The target is a bacterial nuclear transport factor 2 family protein.

Target sequence: MANTNELTSIDTTPLQTSQGAVQPLWLSHFIEVYQQLGTDNLALLDSVYHDQVTFKDPMHLVVGLKDLRAYFDSLYTNLISCQFEITEVMHQDNKAALYWRMTYIHKQLNKAQPITVEGHTKLIAEGDKVIYHRDYVDMGAMVYEYIPLVGRMIKYIKNRAQS

Starting nanobody (VHH), numbered sequentially along its chain: QVQLVESGGGLVQAGGSLRLSCAASGFTFSSSFMGWYRQAPGKEREFVAAISSSGGSTYYADSVKGRFTISRDNAKNTVYLQMNSLKPEDTAVYYCAVTRKRGSGFFRRPTYWGQGTQVTVSS

Predicted structure:
Amino acid sequence: MANTNELTSIDTTPLQTSQGAVQPLWLSHFIEVYQQLGTDNLALLDSVYHDQVTFKDPMHLVVGLKDLRAYFDSLYTNLISCQFEITEVMHQDNKAALYWRMTYIHKQLNKAQPITVEGHTKLIAEGDKVIYHRDYVDMGAMVYEYIPLVGRMIKYIKNRAQS
Amino acid sequence: QVQLVESGGGLVQAGGSLRLSCAASGFTFSSSFMGWYRQAPGKEREFVAAISSSGGSTYYADSVKGRFTISRDNAKNTVYLQMNSLKPEDTAVYYCAVTRKRGSGFFRRPTYWGQGTQVTVSS
């Protein structure tokens, strides 16, 4: 229960295959740093992102590490909690795909009740730093269904599509 | 209450070395990711180095890679920053930091900072 216990980050221990392969260090470091982020230590992103990183999610395109720190700061302002579960990690050479389920509480969405969304992240590394990051997520489940005005319209449309 | 006390700063000539220490209390040190940051006058605080709870992973800003080494002693609840080949550009107040959950603000992970220790590198 969120009101009696803190939600925690999920385990980021690297996944291993039957071939004995271990995640490349850049990927393990990236995952660990993400688990340590807070609003006051966003400079920590410098340790895992290239200065010229391209970051994209469904709503934004951000280029460069300075702007990325500012973007992350704005994201953290409205969240009460987030629990992040990596469900599958795929990697080859300098690329990775992280599949995840995120449960979060936003002070202005869903009457501050938990929202669960699924998604995945494409990463491309240059050397030991991420230079490309793209999140793929169902924005309707994340934003539109839980904004009071827009959410009612989306639910109405979904009901009509099913009948 | 989280407490972080930095020591070991001072004045040193370019090319010299210093070892900073951060004594930690008020939290479970051995399970905490620890970091060093610095702030020069008129500049934003910047990342210097970080170390995983076990000490198995270390992270460095590009500007200090190869010159600075972060380490920890979980038995003494202390994190260290060995600074070699110091340059005038390394002049700053150095802060030890830990990010922890507190209270009901689950996603908001406050960062606790020490008081800082001044490092001045003369040319």

All structures and binding outcomes here are computed predictions, not measurements.

## Trial 1: Y59F, R108Y and T111V

The starting design is the first reference. Its CDR2 residue Y59 lies against target H29, V33 and S47 and hydrogen-bonds to E32. In CDR3, R108 grazes target L79 and I80, while T111 grazes D40 and N41. The variant combining Y59F, R108Y and T111V is predicted to be the weaker binder and is set aside.

No reliable binding pose emerges. Losing the tyrosine hydroxyl that bonds to E32 may contribute, but the mutations cannot be judged separately.

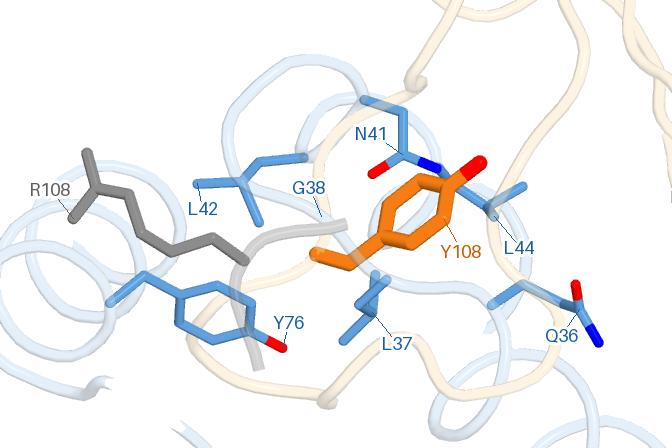
R108Y overlaid on the reference pose near target Q36, L37 and Y76, with the old side chain gray, the new one orange and target residues blue. Only one of the repeated predictions is pictured each time, with dashes for its possible hydrogen bonds; some don't hold up in repeat predictions, and the text doesn't count them.

## Trial 2: T99G

Binder T99, in CDR3, hydrogen-bonds to N41 in a target loop. Should T99G be made, recognition of the target is predicted to deteriorate, so the reference stands.

The variant cannot be placed with confidence. Glycine removes the hydroxyl and loosens the backbone, either of which could explain the loss.

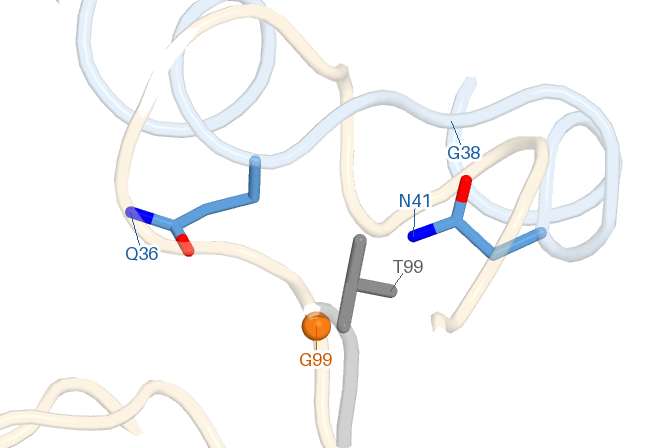
T99G overlaid on the reference pose, with target Q36, G38 and N41.

## Trial 3: R102E

R102, in CDR3, has no consistent contact with the target. Applied to this binder, R102E is predicted to be detrimental to binding and is dropped.

The resulting pose is uncertain, and direct contacts do not explain the outcome. The new negative charge may be unfavorable near target E6.

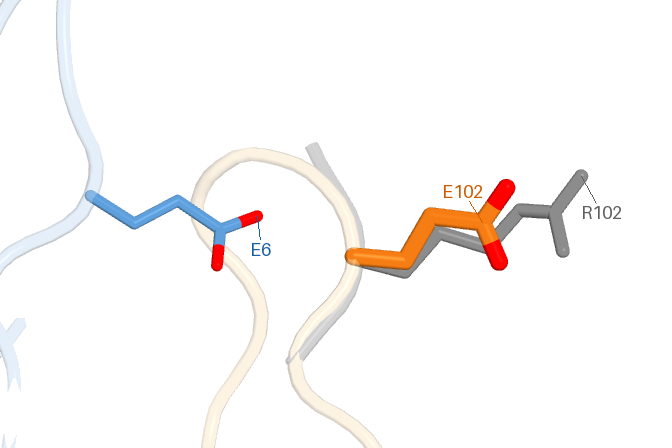
R102E overlaid on the reference pose, with target E6.

## Trial 4: R108E

Binder R108 makes only glancing contact with target L79 and I80. R108E is expected to weaken binding, and arginine stays.

No dependable pose is found. One possible reason is that arginine can donate hydrogen bonds to target backbone carbonyls, whereas negatively charged glutamate cannot.

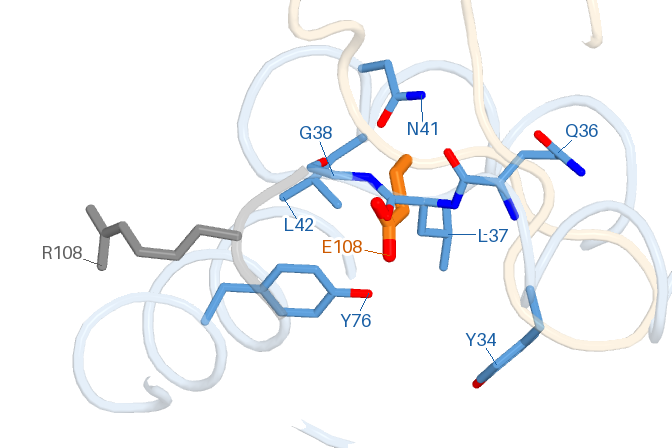
R108E overlaid on the reference pose, with target residues including Q36, L37 and Y76.

## Trial 5: S53G, S54N and F107Y

Binder S53 and S54, in CDR2, lack stable target contacts, while F107, in CDR3, rests against target L79 and C82. The variant built with S53G, S54N and F107Y is predicted to be the stronger binder and becomes the reference.

G53 and N54 still have no regular partner, and Y107 only brushes target S81. The pose shifts, however, bringing binder Y59 against target E32 and binder F106 against target T103 and P114. The gain plausibly comes from this repositioning, though no single mutation can be credited.

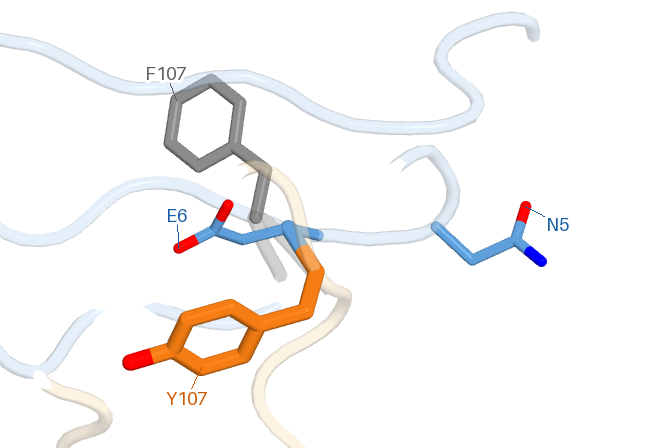
F107Y with the previous binder overlaid on the new pose, showing target N5 and E6.

## Trial 6: T58I

Binder T58 sits beside Y59 in CDR2 and makes no lasting target contact. With T58I, predicted recognition of the target deteriorates sharply, and the mutation is discarded.

The variant has no well-defined pose, and no lost contact at this position accounts for that. A larger, nonpolar side chain might disturb the segment that presents Y59.

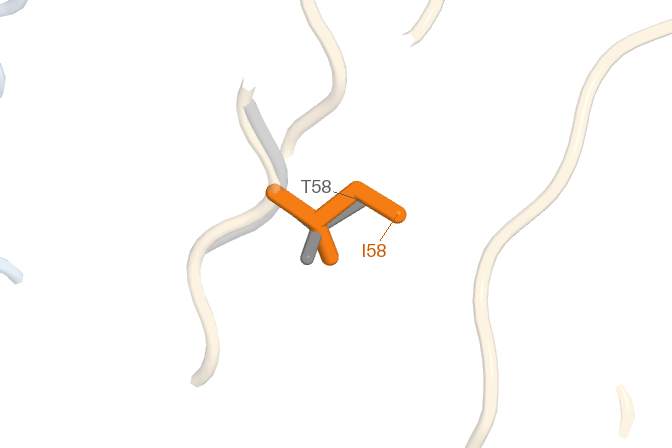
T58I overlaid on the reference pose, with no target residue close enough to show.

## Trial 7: F33K

Binder F33, in CDR1, nestles against E32, Q36 and L44 on the target's helices. F33K is predicted to be highly detrimental to binding, so phenylalanine is retained.

The complex can no longer be modelled reliably. A flexible, charged lysine probably cannot replace the ring's broad packing surface, even with acidic E32 nearby.

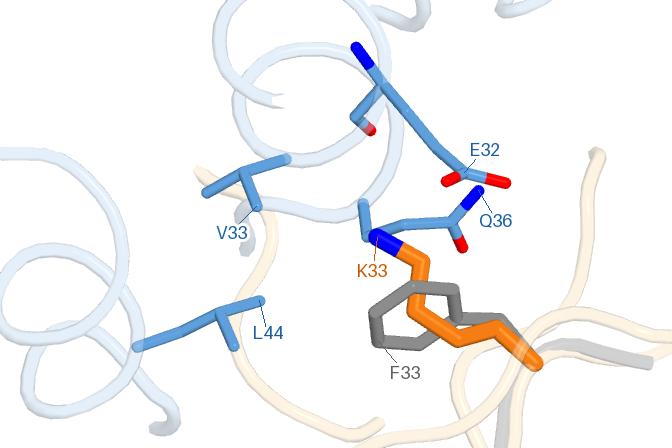
F33K overlaid on the reference pose, with target E32, V33, Q36 and L44.

## Trial 8: P110K

Binder P110, in CDR3, has no persistent partner on the target. P110K is expected to improve binding and is carried into the reference.

K110 finds no stable partner either, and binder R108 loses a hydrogen bond to target T39, so the contacts do not explain the gain. Removing proline may relax the loop, or the added positive charge may suit the target's acidic residues.

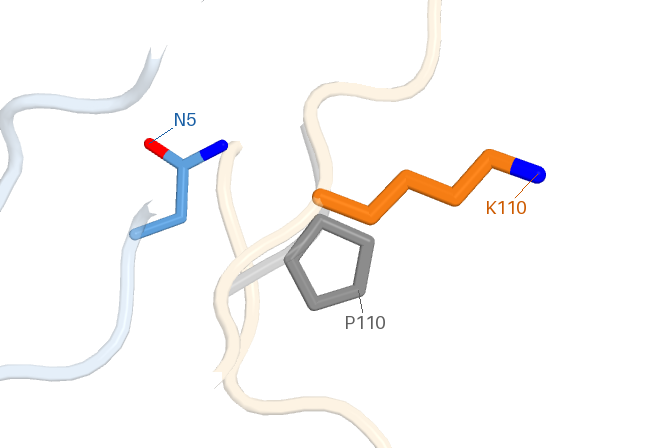
P110K with target N5.

## Trial 9: F33H, R109H and T111K

Binder F33 contacts target E32, Q36 and L44. In CDR3, R109 hydrogen-bonds to the backbone of target Q35, and T111 now bonds to target D40. Built from the reference, the F33H, R109H and T111K variant is predicted to be a far weaker binder and is not kept.

Its placement on the target is unresolved. Altering a packing residue together with hydrogen-bonding residues probably removes several supports at once, but their individual shares are unknown.

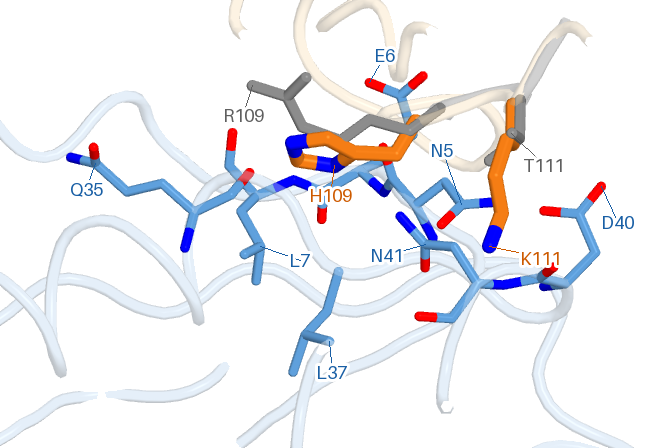
R109H and T111K overlaid on the reference pose, with target residues including Q35, L37, D40 and N41.

## Trial 10: K101N

Binder K101, in CDR3, just reaches target E6. Should K101N be made, recognition is predicted to continue essentially unaltered, and the reference keeps lysine.

N101 has no regular target contact, while binder R109 gains a hydrogen bond to the backbone of target L37. The marginal contact with E6 appears dispensable.

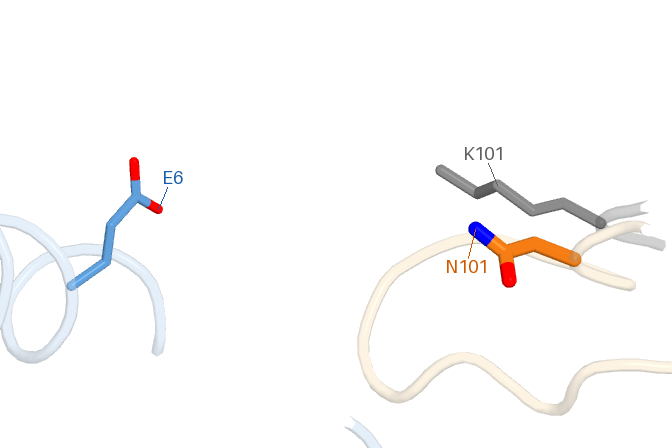
K101N with target E6.

## Trial 11: R102K

Binder R102 still lacks a stable target contact. R102K is predicted to be roughly neutral for binding and is not adopted.

K102 likewise forms no lasting contact. Taken with R102E, this suggests that charge matters more here than the exact shape of the side chain.

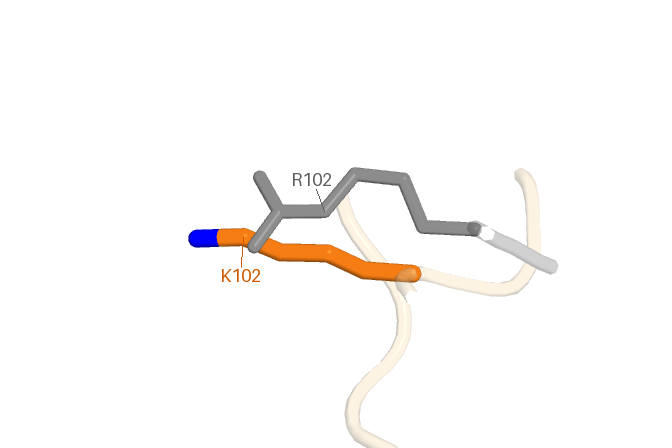
R102K, with no target residue near enough to be drawn.

## Trial 12: F33L

This trial puts leucine in place of binder F33, which lies against target E32, Q36 and L44. F33L is expected to weaken binding greatly and is rejected.

No trustworthy pose results. Since both leucine and lysine fare badly, hydrophobicity alone seems insufficient, and the site probably favors the size and flat face of the phenyl ring.

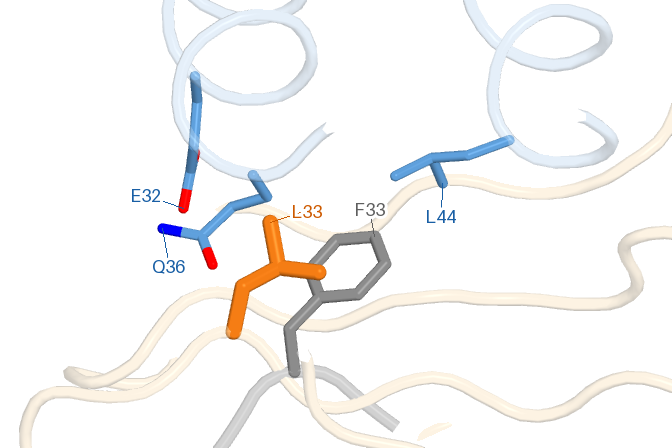
F33L with target E32, Q36 and L44.

## Trial 13: Y59H

Binder Y59 spans target H29, V33 and S47 and hydrogen-bonds to E32. The Y59H variant is modelled as a weaker binder than the reference, which remains in place.

H59 keeps the H29 contact and the bond to E32, and binder S57 also gains a bond to E32. Packing against V33 and S47 disappears, suggesting that polar contacts do not compensate for the smaller ring.

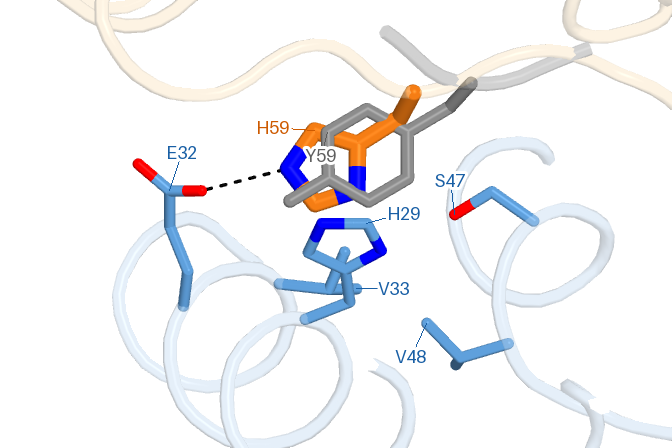
Y59H with target H29, E32, V33, S47 and V48.

## Trial 14: S52V

Binder S52, in CDR2, lightly contacts target E32. If S52V is made, recognition is predicted to deteriorate severely, so serine stays.

V52 presses against E32, but binder F33 loses its packing on that residue and binder Y59 loses contact with target S47. The branched side chain seems to gain its contact at the expense of more valuable aromatic packing.

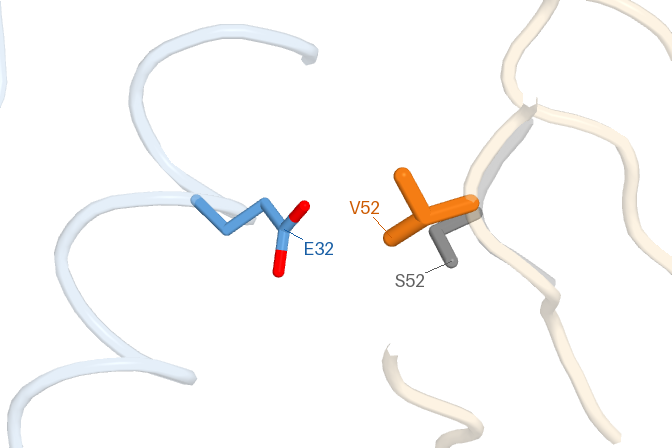
S52V with target E32.

## Trial 15: T99S

In the reference, binder T99 still hydrogen-bonds to target N41. Applied here, T99S is predicted to be beneficial for binding, and the variant becomes the reference.

S99 bonds instead to the backbone of target Q36. Elsewhere in CDR3, the F106 backbone gains a hydrogen bond to target S81, R108 settles against target T39, and R109 bonds to target Q36. Unlike glycine, serine keeps the hydroxyl, and shedding only a methyl group may let the loop fit more closely.

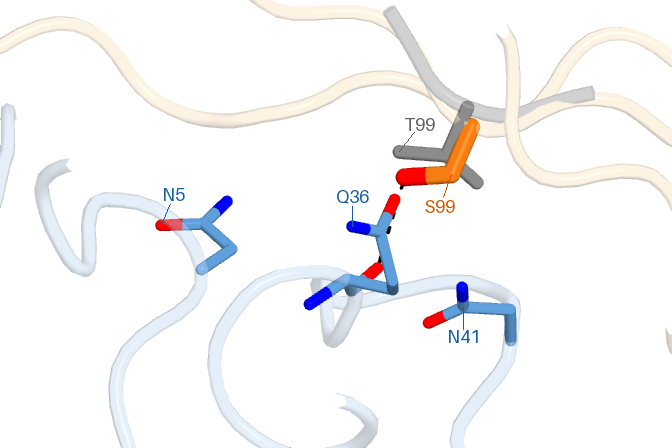
T99S with target N5, Q36 and N41.

## Trial 16: R108K

Binder R108 now rests on target T39 and hydrogen-bonds to the backbones of Y76 and L79. R108K is expected to leave binding about as it is, and the reference is unchanged.

K108 keeps the bond to L79 and lies against that residue, but gives up T39 and Y76. Given the result for glutamate, a positively charged hydrogen-bond donor appears to be the useful feature.

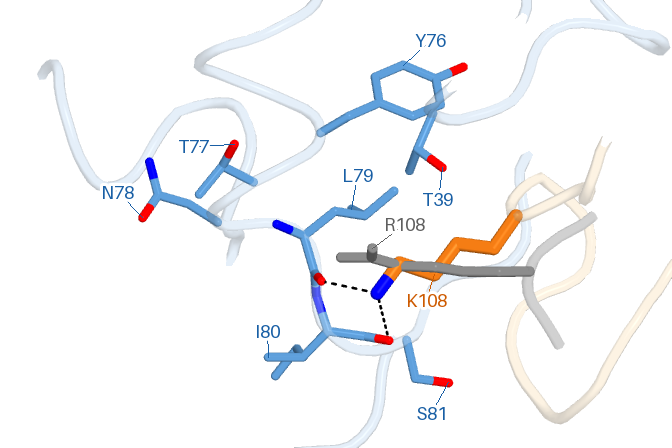
R108K with target T39 and the stretch from Y76 to S81.

## Final design and interface preferences

The best design comes from trial 15 and carries S53G, S54N, T99S, F107Y and P110K. It is predicted to bind far better than the starting nanobody, with moderate confidence in the modelled interface.

Final sequence: QVQLVESGGGLVQAGGSLRLSCAASGFTFSSSFMGWYRQAPGKEREFVAAISGNGGSTYYADSVKGRFTISRDNAKNTVYLQMNSLKPEDTAVYYCAVSRKRGSGFYRRKTYWGQGTQVTVSS

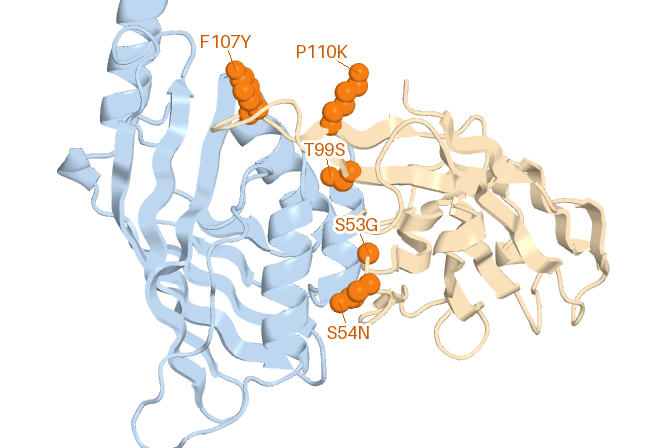
The final complex, with the target pale blue, the binder pale orange and side chains that differ from the start as orange spheres.

The predictions favor large aromatic side chains against the target's helices: phenylalanine at binder position 33 for E32, Q36 and L44, and tyrosine at 59 for H29, E32, V33 and S47. In the binder framework, Y37 and F47 extend this patch around target A43, while D62 and K65 form salt bridges with target K129 and D128, respectively. These framework positions are untested.

In CDR3, the predictions favor a small hydroxyl-bearing residue at 99 and arginine or lysine at 108, facing the backbone of target L79. Binder F106 covers Q83 and T103 on the target's strands, R109 hydrogen-bonds to target Q35 and Q36, and T111 to target D40 and N41. Lysine is preferred over proline at 110 despite making no stable contact.

For predicted binding, the binder changes to avoid are smaller or nonaromatic replacements at 33 and 59, branched hydrophobic residues at 52 and 58, glycine at 99, and negative charge at 102 or 108.